Side-chain edits in a nanobody designed against archaeal Cas2

A lone arginine on a loop stood out in an otherwise helical site on the target, the archaeal CRISPR-associated endoribonuclease Cas2. All structures and binding effects reported here were computed, not measured.

Target: MIKLYVVLAYDVQFNRTNIFKTFCRQYLTWVQNSVFEGELKPTQFTILKDTLEDMIIEGENVRIWAIEDKKMLQLTCIGDSTPEKSNFI

Starting nanobody: EVQLVESGGGVVQPGGSLRLSCVASRITISNDAIAWYRQTPGNQRDWLATIIFGGSPFYADSVKGRFTVSRDNAKNTVYLQMNSLRPEDTALYYCRDKENDYWGQGTLVTVSS

The predicted pose of the binder on its target:
């Protein structure tokens, strides 16, 4: 089964950030601010995208990067990364 | 074949309540994302709420606090509890299976004095 490695960032109204965080945490791991990452099956990715399309309103946006081969993405963390650290094993 | 059947629509006074049902066949809703939408003539369909496997439901701002979505896995049914109904809630209400992109035929809700 092909899985996608996904990085997601949203820019939503201040009073709506909690609902997006709660939703995204069900599919992805919180990284920092409004940024999430993780591996998804294609069907999960479809549901994620479709639900975010339903949720956003005018003036809000979501950016999603998806790649099939996680090894093509190199994460470098600079500075203090208290909530989560890169795990390239 | 996937089938979704909405029911529970009807005529209700402003401030009243209704509970809509979305019964699924040939799929297991506990493993899927089910959403509710509504549509009035000449307008685009409005998203109302989504419930996903193992997760909390999510609501559009226009219905937050008035509508509640829930699931009964034993009956393979998703519910939309609508409280404090207003005339602008008059519409044809649909449920949708997000994984397979299948829509029910809709159930009519009329809120009038």
């Amino acid at each position: 089964m092909i899985k996608l490695y996904v990085v997601l960032a949203y820019d939503v109204q201040f009073n709506r950030t909690n609902i997006f965080k709660t939703f995204c945490r069900q599919y992805l791991t919180w990284v920092q601010n409004s940024v999430f990452e993780g591996e998804l099956k294609p069907t999960q990715f479809t549901i994620l995208k479709d639900t975010l399309e339903d949720m956003i309103i005018e003036g809000e946006n979501v950016r999603i990067w998806a790649i099939e081969d996680k090894k093509m993405l190199q994460l470098t963390c600079i500075g203090d990364s208290t909530p989560e650290k890169s795990n390239f094993i | 074949e996937v089938q979704l059947v909405e029911s529970g629509g009807g005529v209700v006074q402003p401030g009243g309540s209704l509970r809509l049902s979305c019964v699924a066949s040939r799929i297991t809703i506990s493993n899927d994302a089910i959403a509710w939408y509504r549509q009035t003539p000449g307008n685009q369909r409005d998203w109302l709420a989504t419930i996903i496997f193992g997760g909390s439901p999510f609501y559009a701002d226009s219905v937050k606090g008035r509508f509640t979505v829930s699931r009964d896995n034993a009956k393979n049914t998703v519910y939309l509890q609508m409280n404090s109904l207003r005339p602008e809630d008059t519409a044809l209400y649909y449920c949708r299976d997000k994984e397979n992109d299948y829509w029910g035929q809709g159930t009519l809700v009329t809120v009038s004095s």

Residues were numbered sequentially along each chain, not by an antibody scheme. Initially, the nanobody's Asp61 paired with that arginine, Arg16, while its Arg96 and Lys98 paired with target Asp50, and Lys98 also with Asp54. Each trial edited the best nanobody so far, called the reference, and was compared with it.

Trial 1. S56A changed a CDR2 serine that grazed target Gln26. The ranking was essentially unchanged, so the reference stayed. Ala56 made no stable contact, suggesting that the hydroxyl had contributed little.

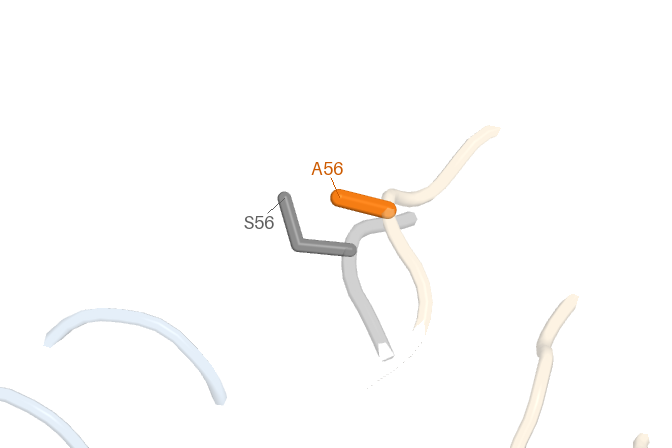
S56A, with no target residue near enough to draw; close-ups show old side chains in gray, new ones in orange and target residues in blue. The close-ups each come from a single predicted structure, whose polar contacts are dashed; the discussion ignores those that don't recur across predictions.

Trial 2. T50E+S56V changed two CDR2 residues, the threonine lightly touching target Thr51 and Asp54 and the serine grazing Gln26. A large predicted gain made this the reference. Glu50 hydrogen-bonded to Thr51 but lay near the like-charged Asp54. Val56 and the nanobody's Phe53 both packed against Gln26. Either edit could have been responsible.

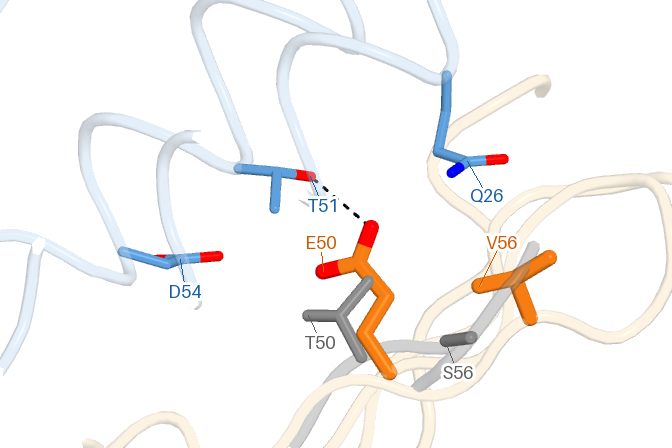
T50E+S56V with target Gln26, Thr51 and Asp54.

Trial 3. E50T reverted the glutamate that bonded to target Thr51 and lay near Asp54. The variant ranked better and became the reference, carrying only S56V. Thr50 made slight contact, while the nanobody's Lys98 gained a hydrogen bond to the Asp50 backbone. Relief of charge repulsion probably outweighed the lost bond to Thr51, and the earlier gain could now be assigned to the valine.

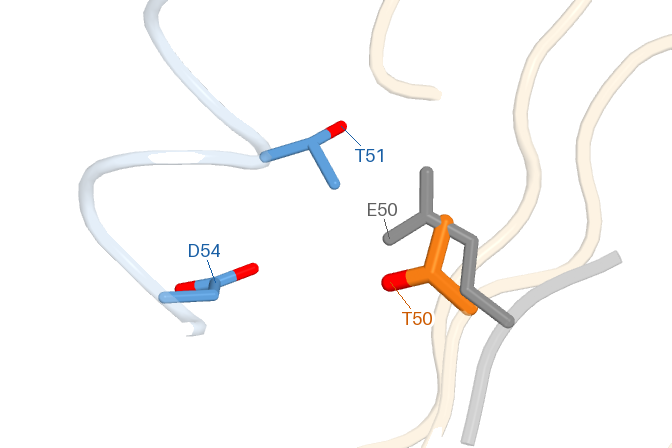
E50T with target Thr51 and Asp54.

Trial 4. N31Y+F53Y replaced a CDR1 asparagine that brushed target Ile47 and a CDR2 phenylalanine resting against Gln26 and Tyr27. The pair was predicted to impair binding and was dropped. Neither tyrosine held a stable contact. Lost packing at position 53 was a plausible cause, although the edits were not separated here.

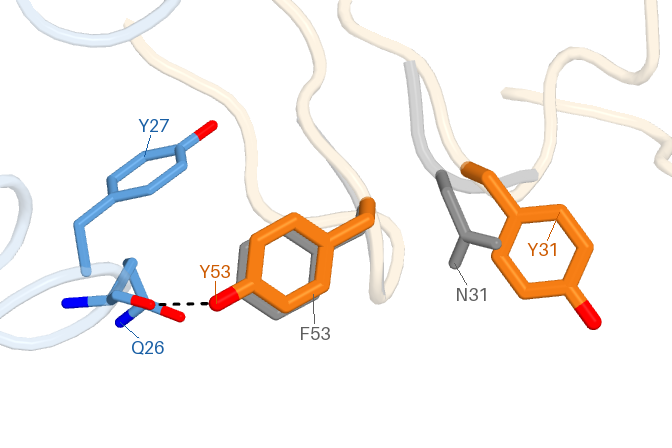
N31Y+F53Y with target Gln26 and Tyr27.

Trial 5. I34V shortened a CDR1 residue with no lasting target contact. Predicted binding held level, and the edit was not kept. Val34 also stayed off the interface, which probably explained the tolerance.

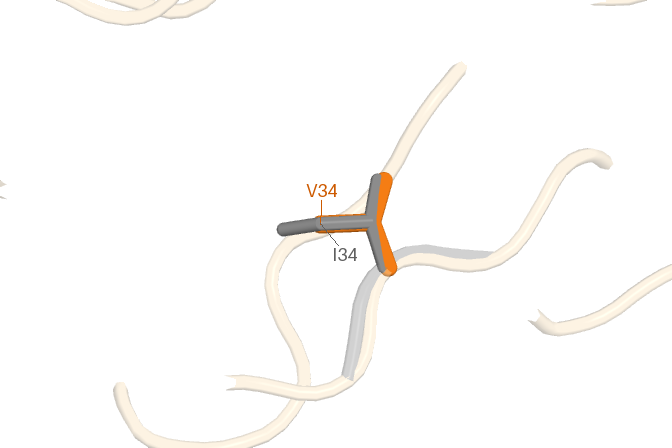
I34V, with no target residue near enough to draw.

Trial 6. K98N replaced the CDR3 lysine that formed salt bridges with target Asp50 and Asp54, bonded to the Asp50 backbone and lay against Thr51. The variant ranked far worse. No reliable binding arrangement emerged. A short, neutral asparagine presumably could neither span the two carboxylates nor offset their charge.

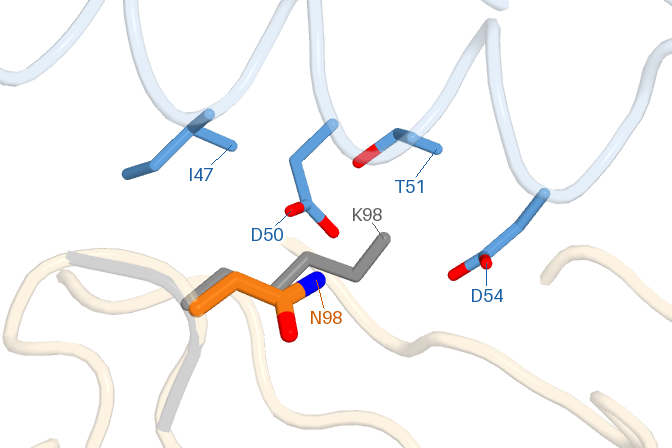
K98N laid onto the reference pose, with target Ile47, Asp50, Thr51 and Asp54.

Trial 7. E99L changed a CDR3 glutamate lying against target Thr43 and Ile47. Expected affinity was about the same, and the reference stood. Leucine covered the same residues, implying that this contact did not need a charge.

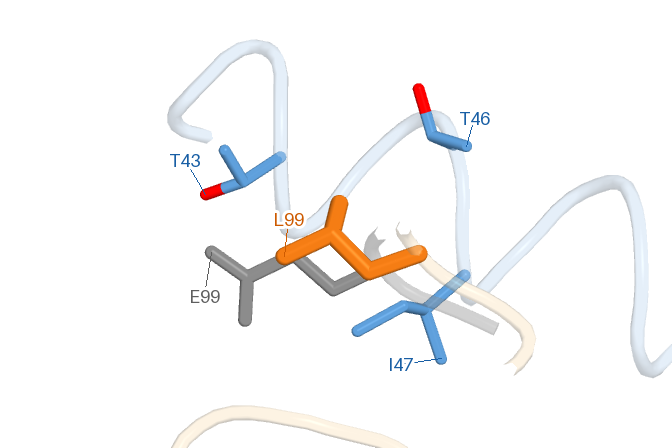
E99L with target Thr43, Thr46 and Ile47.

Trial 8. F58G removed the CDR2 ring that covered target Ile19, Thr22 and Phe23. The result was a large predicted loss. The complex could not be modelled with confidence, probably because glycine left this mostly hydrophobic patch uncovered.

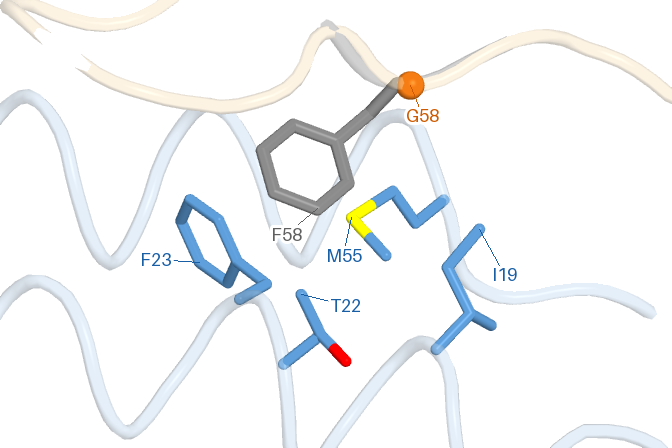
F58G laid onto the reference pose, with target Ile19, Thr22, Phe23 and Met55.

Trial 9. F58V put a small branched side chain in place of the same ring on target Ile19, Thr22 and Phe23. It was expected to reduce affinity and was set aside. Val58 reached all three, but the nanobody's Phe53 left Gln26 and Tyr27, and Lys98 lost its backbone bond. The smaller residue may have shifted the binder, which a new backbone bond from Val56 to target Gln26 did not offset.

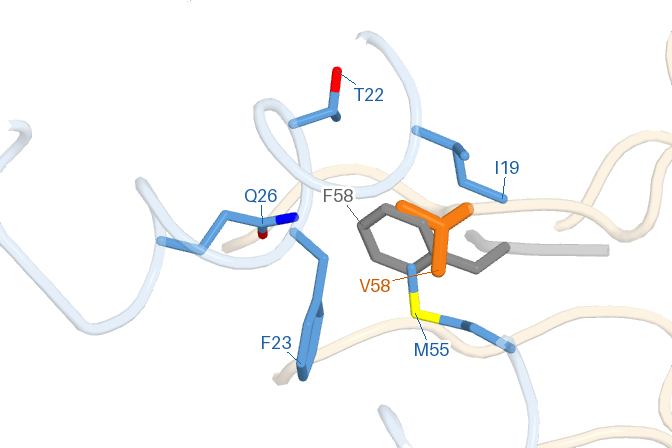
F58V with target Ile19, Thr22, Phe23, Gln26 and Met55.

Trial 10. A33G+V56A trimmed a CDR1 alanine seated on target Ile47 and the CDR2 valine, which only skimmed Gln26 in this reference. Together they were predicted to diminish binding sharply. Gly33 lost Ile47, Ala56 still skimmed Gln26, and the nanobody's Phe53 lost its packing. Either edit might have been responsible, as alanine at position 56 had earlier done no better than serine.

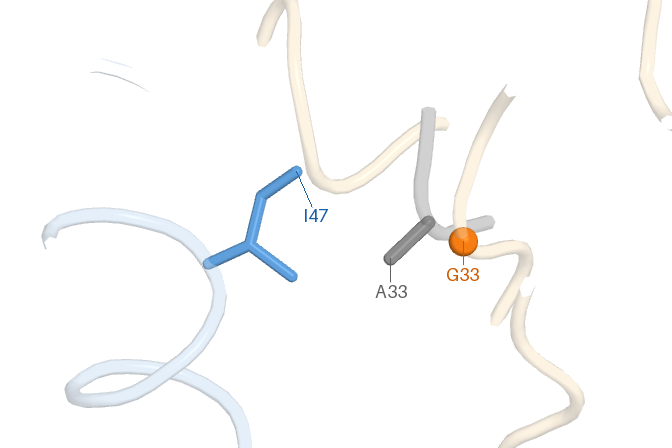
A33G with target Ile47.

Trial 11. N31I+A33V altered two CDR1 residues at target Ile47, which the asparagine brushed and the alanine pressed against. The design ranked much worse. Val33 retained that contact and Ile31 had none that lasted, while the nanobody's Phe53, Lys98 and Glu99 each lost an interaction. Crowding by valine was a possible cause, but neither edit was tested alone.

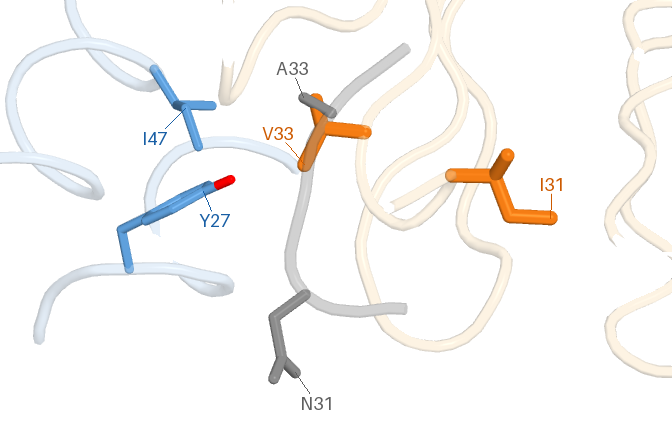
N31I+A33V with target Tyr27 and Ile47.

Trial 12. D32Y replaced a CDR1 aspartate in marginal contact with target Ile47. A large predicted loss followed. Tyr32 found no stable partner, and the nanobody lost its Phe53 packing and the Lys98 backbone bond. The aspartate's own contacts did not explain this; it may have helped shape the loop.

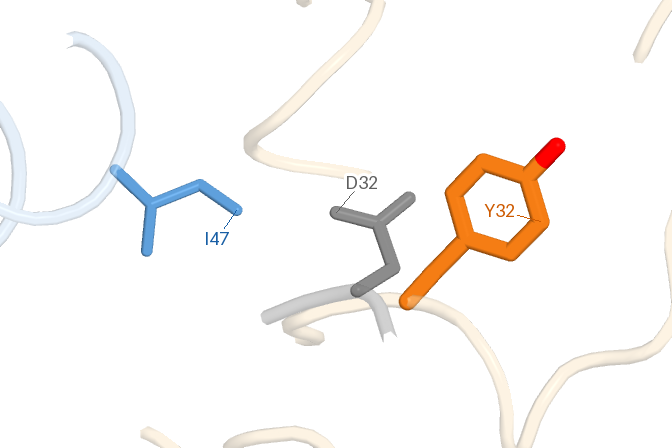
D32Y with target Ile47.

Trial 13. I52K+F58Y changed the CDR2 isoleucine on target Gln26 and Tyr27 and the phenylalanine on Ile19, Thr22 and Phe23. The combination ranked far worse, yielding no dependable model of the complex. Both edits brought polar groups into packed surfaces, and either might have been costly to bury.

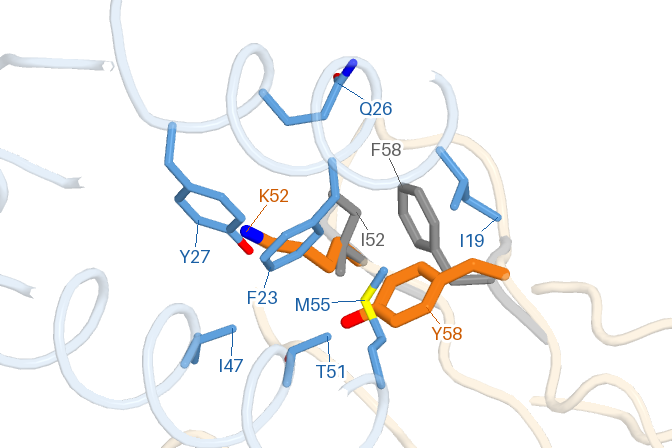
I52K+F58Y laid onto the reference pose, with target residues including Phe23, Gln26 and Tyr27.

Trial 14. F53V+K98M replaced the ring on target Gln26 and Tyr27 and the lysine bridging Asp50 and Asp54. The pair was expected to reduce affinity greatly. Val53 lost stable contact, and Met98 lay against Ile47 and Asp50 without salt bridges. Lost packing, lost charge or both could have accounted for this.

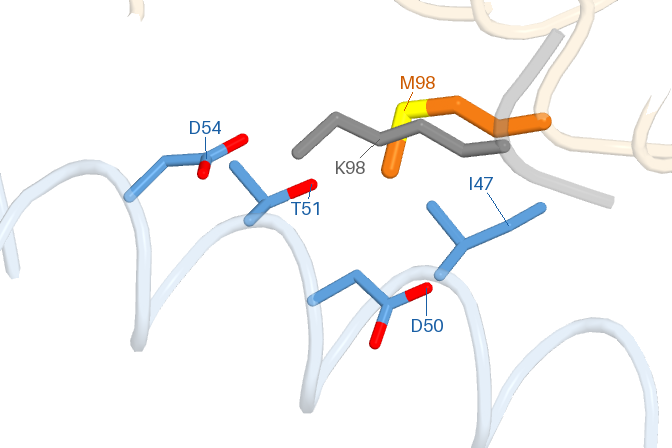
K98M with target Ile47, Asp50, Thr51 and Asp54.

Trial 15. F53Y, now alone, added a hydroxyl to the ring against target Gln26 and Tyr27. It ranked worse. Tyr53 kept the Tyr27 contact but exchanged packing on Gln26 for a hydrogen bond to its backbone, apparently a poor trade. This edit could have sufficed for the loss in trial 4.

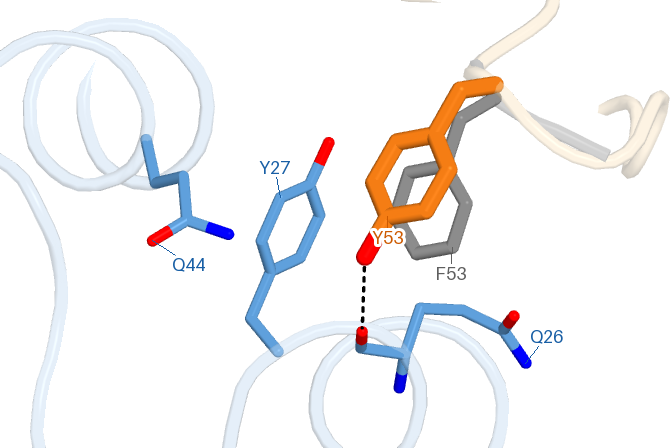
F53Y with target Gln26, Tyr27 and Gln44.

Trial 16. K98M, also alone, replaced the lysine between target Asp50 and Asp54 with a neutral chain of similar length. It was predicted to impair binding severely. Met98 still packed against Asp50 and Thr51, but the salt bridges and backbone bond were gone. Taken with K98N, this pointed to the charged amine as the essential feature.

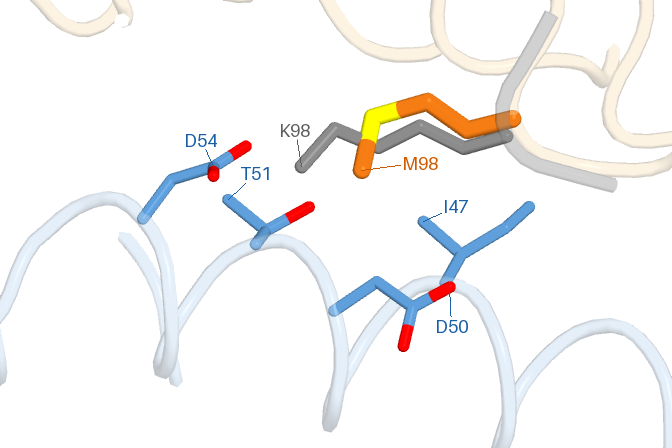
K98M with target Ile47, Asp50, Thr51 and Asp54.

Trial 17. I52F+R96H changed the isoleucine on target Gln26 and Tyr27 and the CDR3 arginine paired with Asp50. The predicted loss was large, and the binder could not be placed reliably. The ring may have been too bulky, or the shorter, mostly neutral histidine unable to keep the salt bridge; the two were not distinguished.

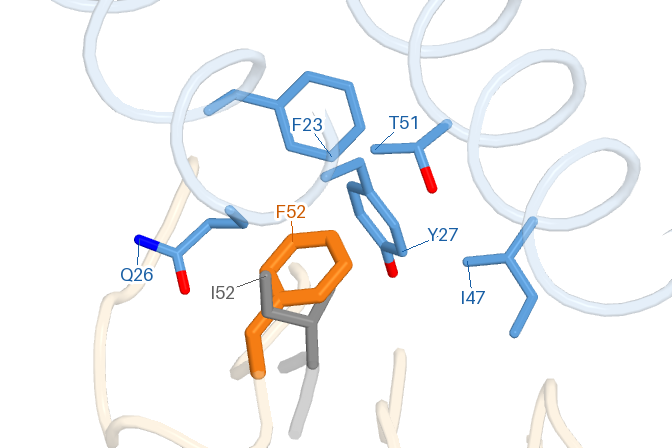
I52F with target Phe23, Gln26, Tyr27, Ile47 and Thr51.

Trial 18. F58I substituted an aliphatic chain for the ring on target Ile19, Thr22 and Phe23. The variant ranked worse. Ile58 touched Phe23 and Met55 instead, and the nanobody again lost its Phe53 packing and the Lys98 backbone bond. As with valine, hydrophobicity seemed insufficient without the ring's size and shape.

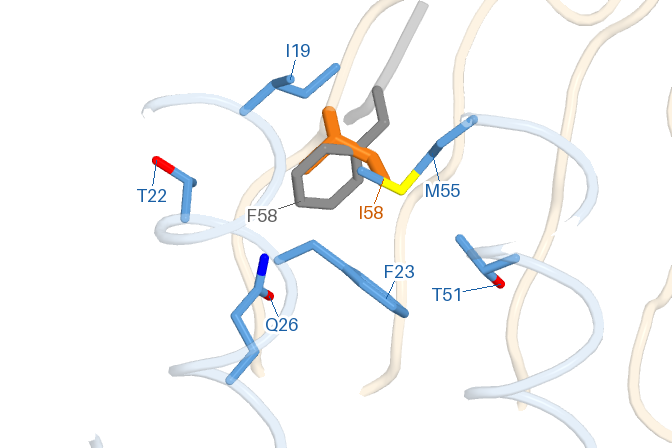
F58I with target residues including Ile19, Thr22, Phe23 and Met55.

The best design was the reference from trial 3, differing from the start only by S56V. It ranked far better than the start and had a confidently predicted interface.

Final nanobody: EVQLVESGGGVVQPGGSLRLSCVASRITISNDAIAWYRQTPGNQRDWLATIIFGGVPFYADSVKGRFTVSRDNAKNTVYLQMNSLRPEDTALYYCRDKENDYWGQGTLVTVSS

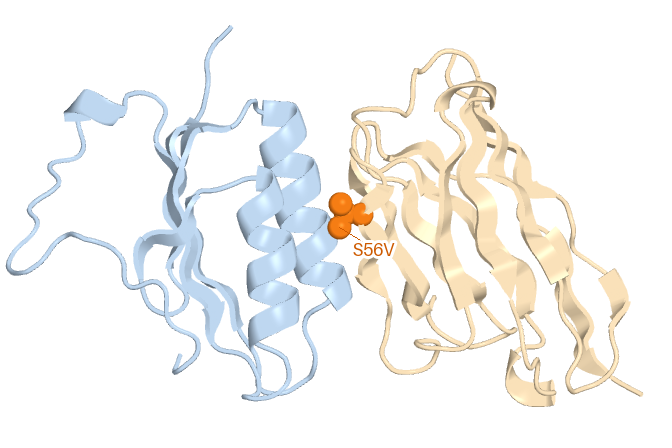
The final complex, with the target in pale blue, the nanobody in pale orange and the changed side chain as orange spheres.

The predictions favored a positive charge facing target Asp50 and Asp54, supplied by the nanobody's Lys98, and phenylalanines at binder position 58, over Ile19, Thr22 and Phe23, and position 53, over Gln26 and Tyr27. They preferred valine to serine at binder position 56. Its own contact was slight, so it may have acted by helping to seat Phe53.

The nanobody's Ala33, Ile52 and Arg96 were changed only in pairs, so the case for keeping them was less certain. Its framework contacts went untested: Tyr37 and Trp47 on target Asp54, Trp47 also on Met55, and Asp61 with Arg16. Binder positions 34 and 99 tolerated the substitutions tried. The predictions argued against neutralizing position 98, placing an acid at 50 near target Asp54, shrinking the ring at 58, adding a hydroxyl at 53 and putting tyrosine at 32.